# A Nanobody Against the DUF6174 Domain-Containing Protein, Read Change by Change

Target, the DUF6174 domain-containing protein from Cellvibrionaceae: MKWIIYILLIFPLFTYADDLESNWKSWQSKDITTYKYNLITGAGPFGYSRYKVKVVDGVCKAKTKYIFRRTPWFWKKTSCENIMFADLYMAIRQQIEAGVHSMDITYDQKYNFVSSFSVVPDTKEEDTDWYFKVTDFKNE

Starting binder, a nanobody numbered sequentially along the chain shown: EVQLQASGGGLVQAGGSLRLSCAASRSNLRFYSVGWYRQAPGKQRELVASINIFGNTNYPDSVKGRFAISRDNAENTVYLQMNSLKPEDTAVYYCNTGSRSPSGFWGQGTQVTVSS

Every structure and every binding effect described here is a computed prediction; nothing has been measured.

## 1. Y32F, N56P, S101T

Three binder residues change together. Y32, in CDR1, packs against the target's Q94. N56, in CDR2, lies against the target's G42 and A43. S101, in CDR3, has no lasting contact with the target.

By the model, the triple variant is about as likely to bind as the starting design, which remains the parent sequence. F32 keeps Q94 and adds Q95 and A98, while P56 only grazes S49 and T101 still touches nothing steadily. Elsewhere, the hydrogen bonds from S33 to W130 and from S50 to the backbone of D127 disappear. A plausible reading is that proline, which lacks asparagine's polar side chain, gives up at position 56 what phenylalanine gains at 32.

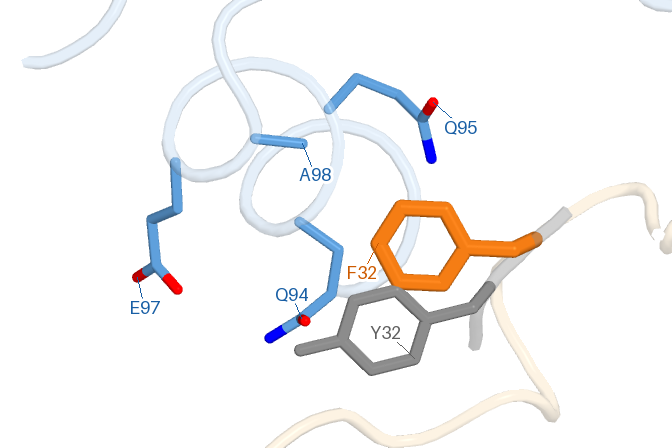
Y32F beside target residues Q94, Q95, E97 and A98, with the old side chain gray, the new one orange and the target blue. Throughout, dashed lines are the polar contacts of just the one model drawn; a bond that most other predictions lack is treated as absent in the text.

## 2. Y32F

The tyrosine-to-phenylalanine change now stands alone, again replacing a Y32 that packs against the target's Q94.

This single change is predicted to stabilize the complex, and F32 is carried forward in the new parent sequence. The ring still packs on Q94, and the neighboring R30 now also packs on N82. The tyrosine's hydroxyl had no recorded partner on the target, so removing it probably costs nothing. Since F32 does better alone than in step 1, N56P, S101T or the pair likely held that variant back.

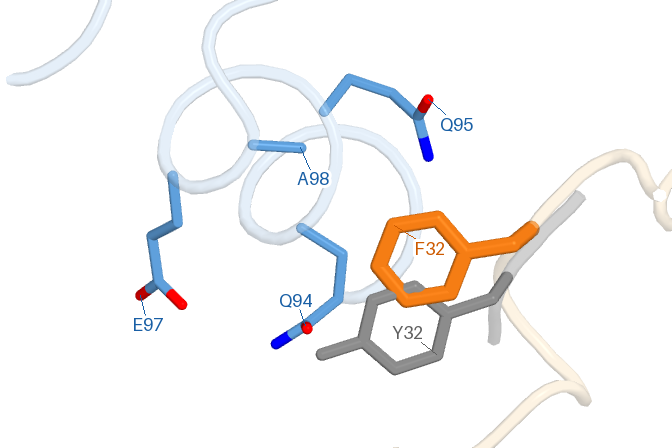
Y32F alone, shown with target residues Q94, Q95, E97 and A98.

## 3. N52V, F54Y, N58Y

All three changes fall in CDR2. N52 packs on the target's W130 and N58 on its D127. F54 has the richest surroundings, lying against T41, I83, L88, W130 and F132.

Predicted affinity is far lower, and the parent sequence stays as it was. The model no longer settles on a reliable placement for the binder, so there are no new contacts to interpret. One possible contributor is F54Y, which brings a polar hydroxyl into mostly nonpolar surroundings, but the three changes cannot be separated.

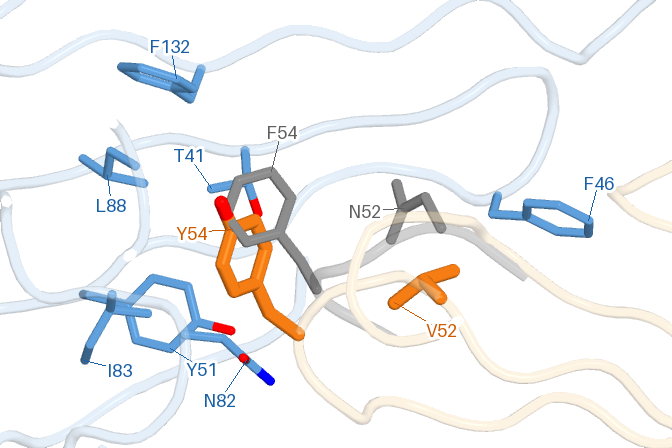
F54Y and N52V near target residues T41, F46, Y51, N82, I83, L88 and F132.

## 4. R30K, I53T, F54W

R30, in CDR1, forms salt bridges with the target's E81 and D87 and bonds to N82 through both its backbone and its side chain. I53 makes a backbone hydrogen bond to N82 and packs on W130. F54 again fills the space among T41, I83, L88, W130 and F132.

The model rates this variant far less likely to bind, and the parent sequence is kept. Once more the predicted placement is unreliable. Lysine preserves the positive charge at position 30, so lost charge is not the explanation. Tryptophan is larger than phenylalanine and may crowd its surroundings, though the blame cannot be assigned to one change.

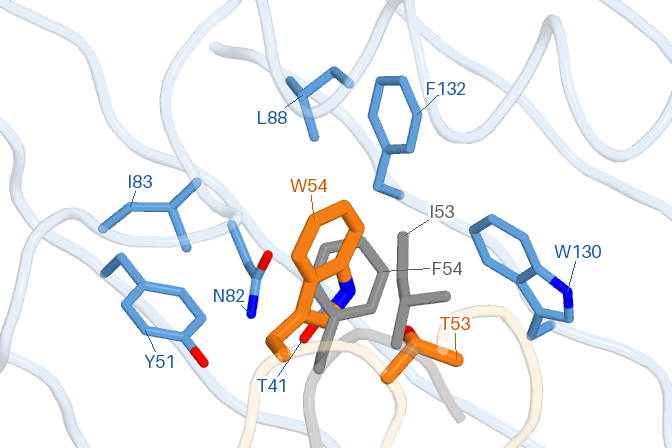
F54W and I53T with target residues T41, Y51, N82, I83, L88, W130 and F132.

## 5. S99A

S99 sits in CDR3 and, in the parent sequence, makes no steady contact with the target. Alanine is nearly the same size but lacks the hydroxyl.

Predicted affinity is essentially unchanged, so the serine stays. A99 only brushes the target's A98 and P121, and N56 picks up a hydrogen bond to T41. The near-tie is what one would expect when a small side chain without a firm partner is replaced by another small one.

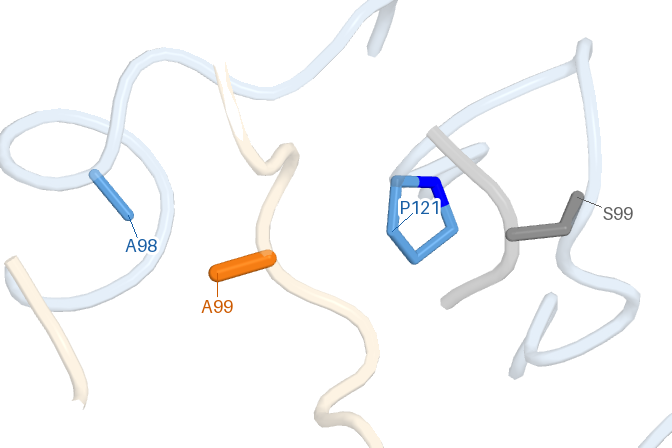
S99A beside target residues A98 and P121, with the old binder laid onto the new pose.

## 6. F31Y, G98P, P102S

F31, in CDR1, packs on the target's D87, M90, A91 and Q94, while its backbone bonds to Q95. G98 and P102, both in CDR3, have no steady contact with the target.

Together these changes make the design more likely to bind, by the model, and all three join F32 in the new parent sequence. Y31 keeps an aromatic ring against D87, M90 and A91, reaches N82, and gains a hydrogen bond to D87. P98 now packs on P121 and T128, and S102 on D122. R30 loses its salt bridge with E81 but keeps the one with D87. Tyrosine plausibly suits a site that is part nonpolar and part acidic, but how the gain divides among the three is unknown.

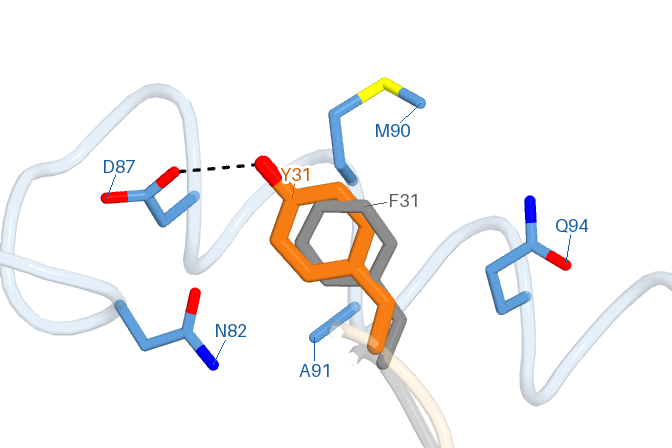
F31Y among target residues N82, D87, M90, A91 and Q94.

## 7. S33D

S33, in CDR1, forms a hydrogen bond to the target's W130. Aspartate is somewhat larger and carries a negative charge.

This lone change is predicted to destabilize the complex severely, and S33 is retained. No dependable pose remains, so the fate of the W130 bond cannot be read. The likely problem is the charge itself, placed where a small neutral group had been sitting beside a tryptophan.

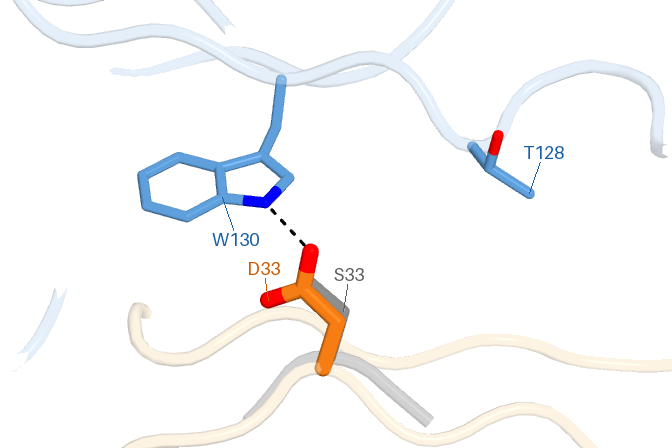
S33D facing target residues T128 and W130.

## 8. N28S, L29I, I53P

N28 and L29, in CDR1, make no steady contact with the target. I53, in CDR2, bonds to N82 through its backbone and packs on W130.

Predicted affinity is higher, and S28, I29 and P53 all enter the parent sequence. P53 keeps both of the isoleucine's contacts, and S28 and I29 remain clear of the target. S99 now packs on A98, while F54 loses I83 and N73 loses its packing on E81. These small exchanges do not explain the improvement, and no one change can be credited with it.

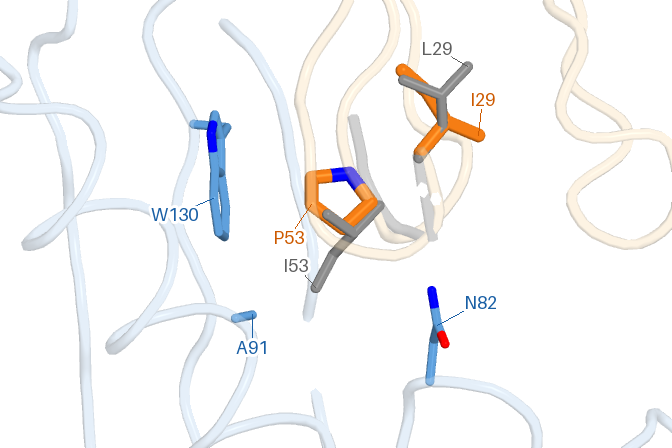
I53P and L29I with target residues N82, A91 and W130.

## 9. F32Y, S33T, N52F

F32Y reverses the change made in step 2, at a residue that packs on the target's Q94. S33 supplies the hydrogen bond to W130, and N52 packs on that same tryptophan.

The combination is far less likely to bind, by the model, and the parent sequence is unchanged. Y32 still packs on Q94, and F52 touches more than N52 did, reaching A43, T128 and W130. T33, however, merely grazes T128 and W130, and L47 no longer packs on E125 or D127. Threonine's extra bulk may be what costs the W130 bond, and the added contact at position 52 does not make up for the combined losses.

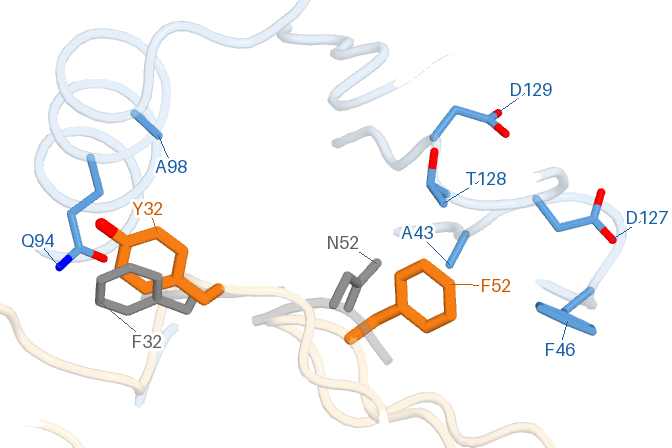
N52F and F32Y near target residues A43, F46, Q94, A98, D127, T128 and D129.

## 10. S33F, N56R, S99R

S33 bonds to the target's W130. N56 has become a hub: its side chain bonds to T41, S49 and the backbone of G42, and it packs on T41 and G42. S99 packs on A98 and V100.

Predicted affinity falls steeply, and none of the changes is kept. The whole pose shifts. F33 packs on T128, R56 turns to Y66, which it both bonds to and packs on, and R99 only skims A98, G99, P121 and D122. L47 loses E125, D127 and T128. Three larger side chains replacing small ones probably crowd the interface, though their shares cannot be told apart.

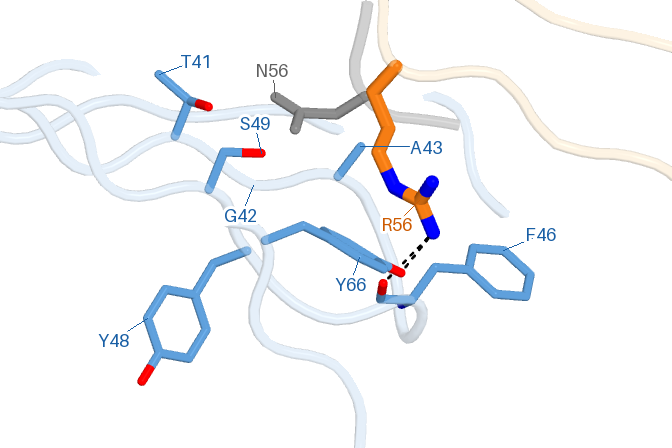
N56R with target residues T41, G42, A43, F46, Y48, S49 and Y66.

## 11. R30H

R30 bonds to the target's N82 through both backbone and side chain, and forms a salt bridge with D87. Here histidine replaces it alone.

The model predicts a heavily destabilized complex, and R30 stays. H30 barely reaches N82, the salt bridge to D87 is gone, and the pose shifts, costing L47 its contact with E125 and S99 its contact with A98. Histidine is shorter than arginine and mostly uncharged at neutral pH, which makes it a likely poor substitute beside an acidic residue.

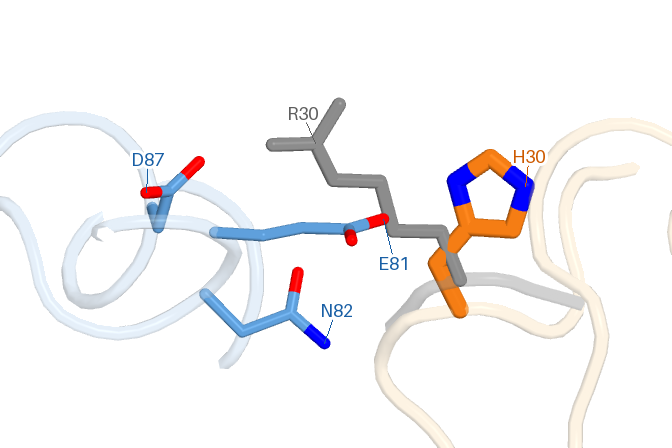
R30H beside target residues E81, N82 and D87.

## 12. Y31D

Y31 bonds to the target's D87, packs on D87, M90, A91 and Q94, and bonds to Q95 through its backbone. Aspartate takes its place.

By the model, this variant is much less likely to bind, and Y31 remains in the parent sequence. No trustworthy pose comes out. The change removes the aromatic ring and sets a negative charge where the neighbor is the target's own negative D87, so repulsion is a reasonable inference.

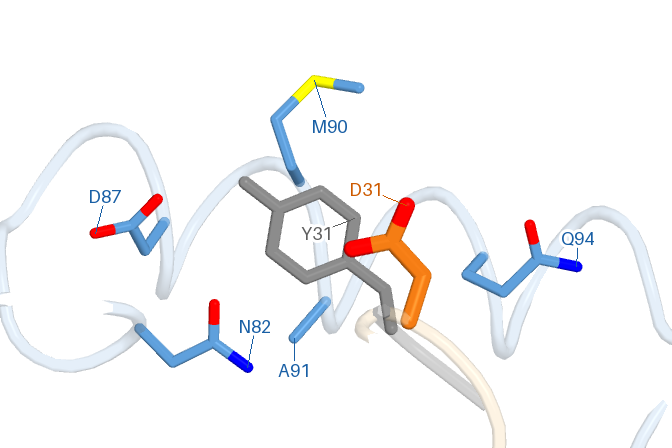
Y31D near target residues N82, D87, M90, A91 and Q94, with the variant laid onto the earlier design's pose.

## 13. F32Y, N56I, S102R

F32 packs on the target's Q94, N56 holds its bonds to T41, S49 and the backbone of G42, and S102 packs on D122.

The outcome is a much lower predicted affinity, with the parent sequence kept and no settled pose to inspect. Isoleucine's side chain cannot form hydrogen bonds, so N56I would forfeit those of the asparagine; that is a likely contributor, not a proven one, because three positions change at once.

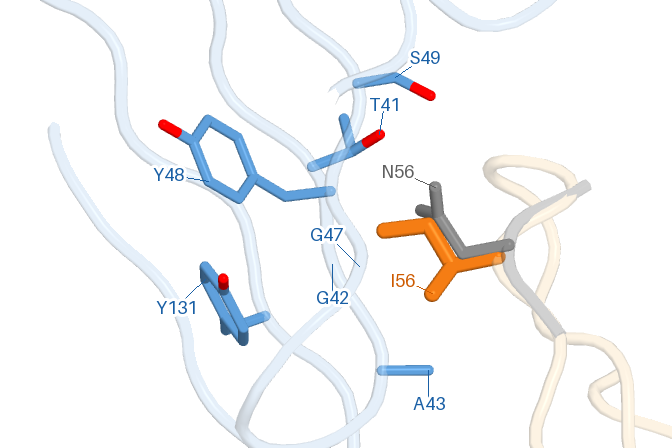
N56I near target residues T41, G42, A43, G47, Y48, S49 and Y131, with the variant laid onto the earlier design's pose.

## 14. R30H, Y31R, N58Y

R30 and Y31 both engage the target's D87, with N82 also held by R30 and M90, A91 and Q94 by Y31. In CDR2, N58 bonds to the backbone of A43 and packs on D127.

This trio is predicted to destabilize the complex greatly, and the parent sequence stands. The binder's placement is again uncertain. R30H did comparable harm alone in step 11, so it may account for much of the loss; what Y31R and N58Y add cannot be determined.

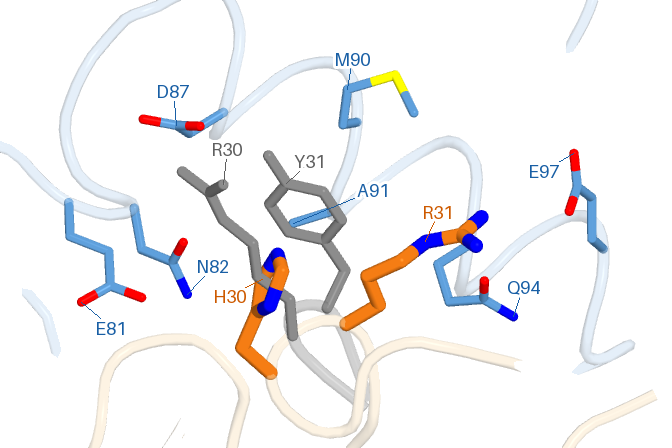
Y31R and R30H near target residues E81, N82, D87, M90, A91, Q94 and E97, with the variant laid onto the earlier design's pose.

## 15. S33G, N56R, S102R

S33 bonds to the target's W130, N56 to T41, S49 and the backbone of G42, and S102 packs on D122.

Binding is far less likely, by the model, and all three original residues stay. The prediction offers no firm pose. Glycine has no side chain with which to replace serine's bond to W130, which probably hurts, but the two arginines arrive at the same time and the effects remain entangled.

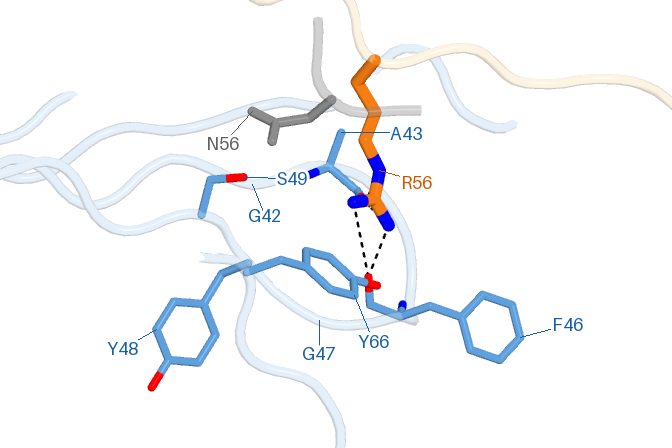
N56R near target residues G42, A43, F46, G47, Y48, S49 and Y66.

## 16. N56Q

Glutamine keeps asparagine's amide group on a side chain one carbon longer. The N56 it replaces bonds to the target's T41, S49 and the backbone of G42.

Predicted affinity is lower, plainly but not drastically, and N56 is retained. Q56 still bonds to T41, including its backbone, and packs on T41, G42 and A43. The bonds to S49 and the backbone of G42 are lost, as is L47's packing on D127 and T128. The right chemistry at the wrong length is the likely explanation.

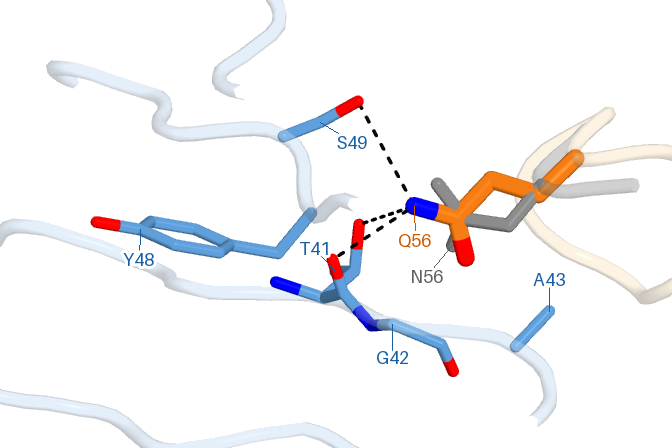
N56Q with target residues T41, G42, A43, Y48 and S49.

## 17. N56S

Serine is also polar, but shorter than the asparagine that bonds to the target's T41, S49 and the backbone of G42.

The model predicts a large loss of stability for the complex, and the parent sequence keeps N56. S56 just grazes G42 and A43, with every hydrogen bond of the asparagine gone, and L47 no longer packs on D127. The side chain is probably too short to reach its former partners.

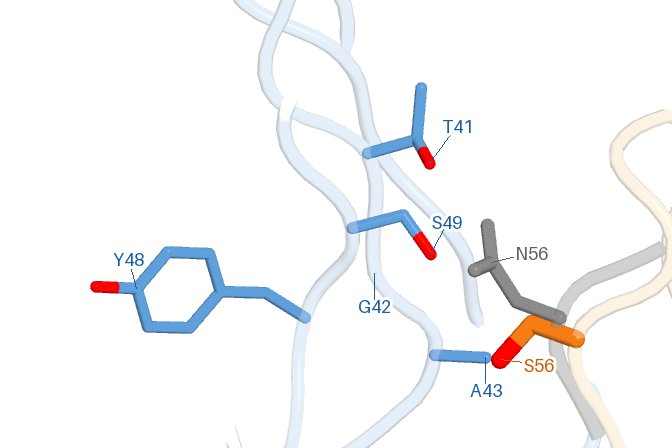
N56S with target residues T41, G42, A43, Y48 and S49.

## What this target wants from a binder

The best design overall is the parent sequence established in step 8. It carries Y32F, then F31Y, G98P and P102S, then N28S, L29I and I53P, and its predicted affinity is far higher than that of the starting binder.

Final binder: EVQLQASGGGLVQAGGSLRLSCAASRSSIRYFSVGWYRQAPGKQRELVASINPFGNTNYPDSVKGRFAISRDNAENTVYLQMNSLKPEDTAVYYCNTPSRSSSGFWGQGTQVTVSS

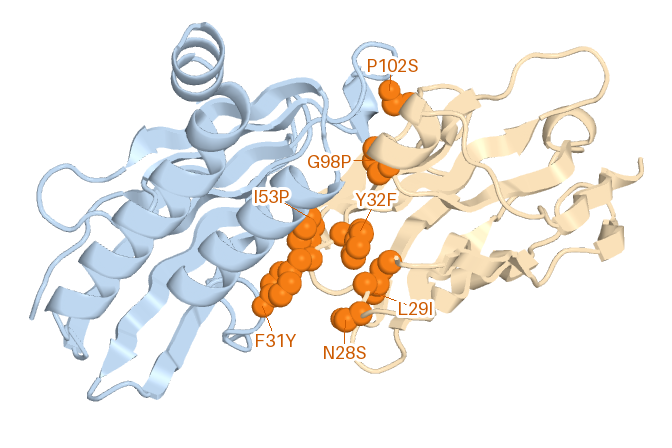
The whole final complex, with the target pale blue, the binder pale orange and the side chains that differ from the start as orange spheres.

The predictions favor a CDR1 that meets the target's helix with charge and aromatic rings. Position 30 wants arginine, for N82 and the acidic D87; histidine alone is costly, and lysine appeared only in a failing combination. Position 31 wants an aromatic residue, with tyrosine favored, though its gain came in company; aspartate is strongly disfavored. Position 32 favors phenylalanine over tyrosine. Position 33 wants its small serine, bonded to W130: aspartate alone is very damaging, and threonine, phenylalanine and glycine each appeared in groups that fared badly.

In CDR2, position 56 is the most exacting. Asparagine matches T41, G42 and S49 in both polarity and length, while glutamine is worse and serine far worse; proline, isoleucine and arginine brought no gain in mixed changes. Phenylalanine at 54 suits the nonpolar surroundings of L88, W130 and F132, and the groups containing tyrosine or tryptophan there did poorly. Proline at 53 is compatible with the contacts to N82 and W130.

CDR3 evidence is softer. Proline at 98 and serine at 102 arrived with a gain they share with F31Y, and position 99 tolerates serine or alanine. Above all, the predictions advise against negative charge at positions 31 and 33, and against trading the asparagine at 56 for a side chain of another length.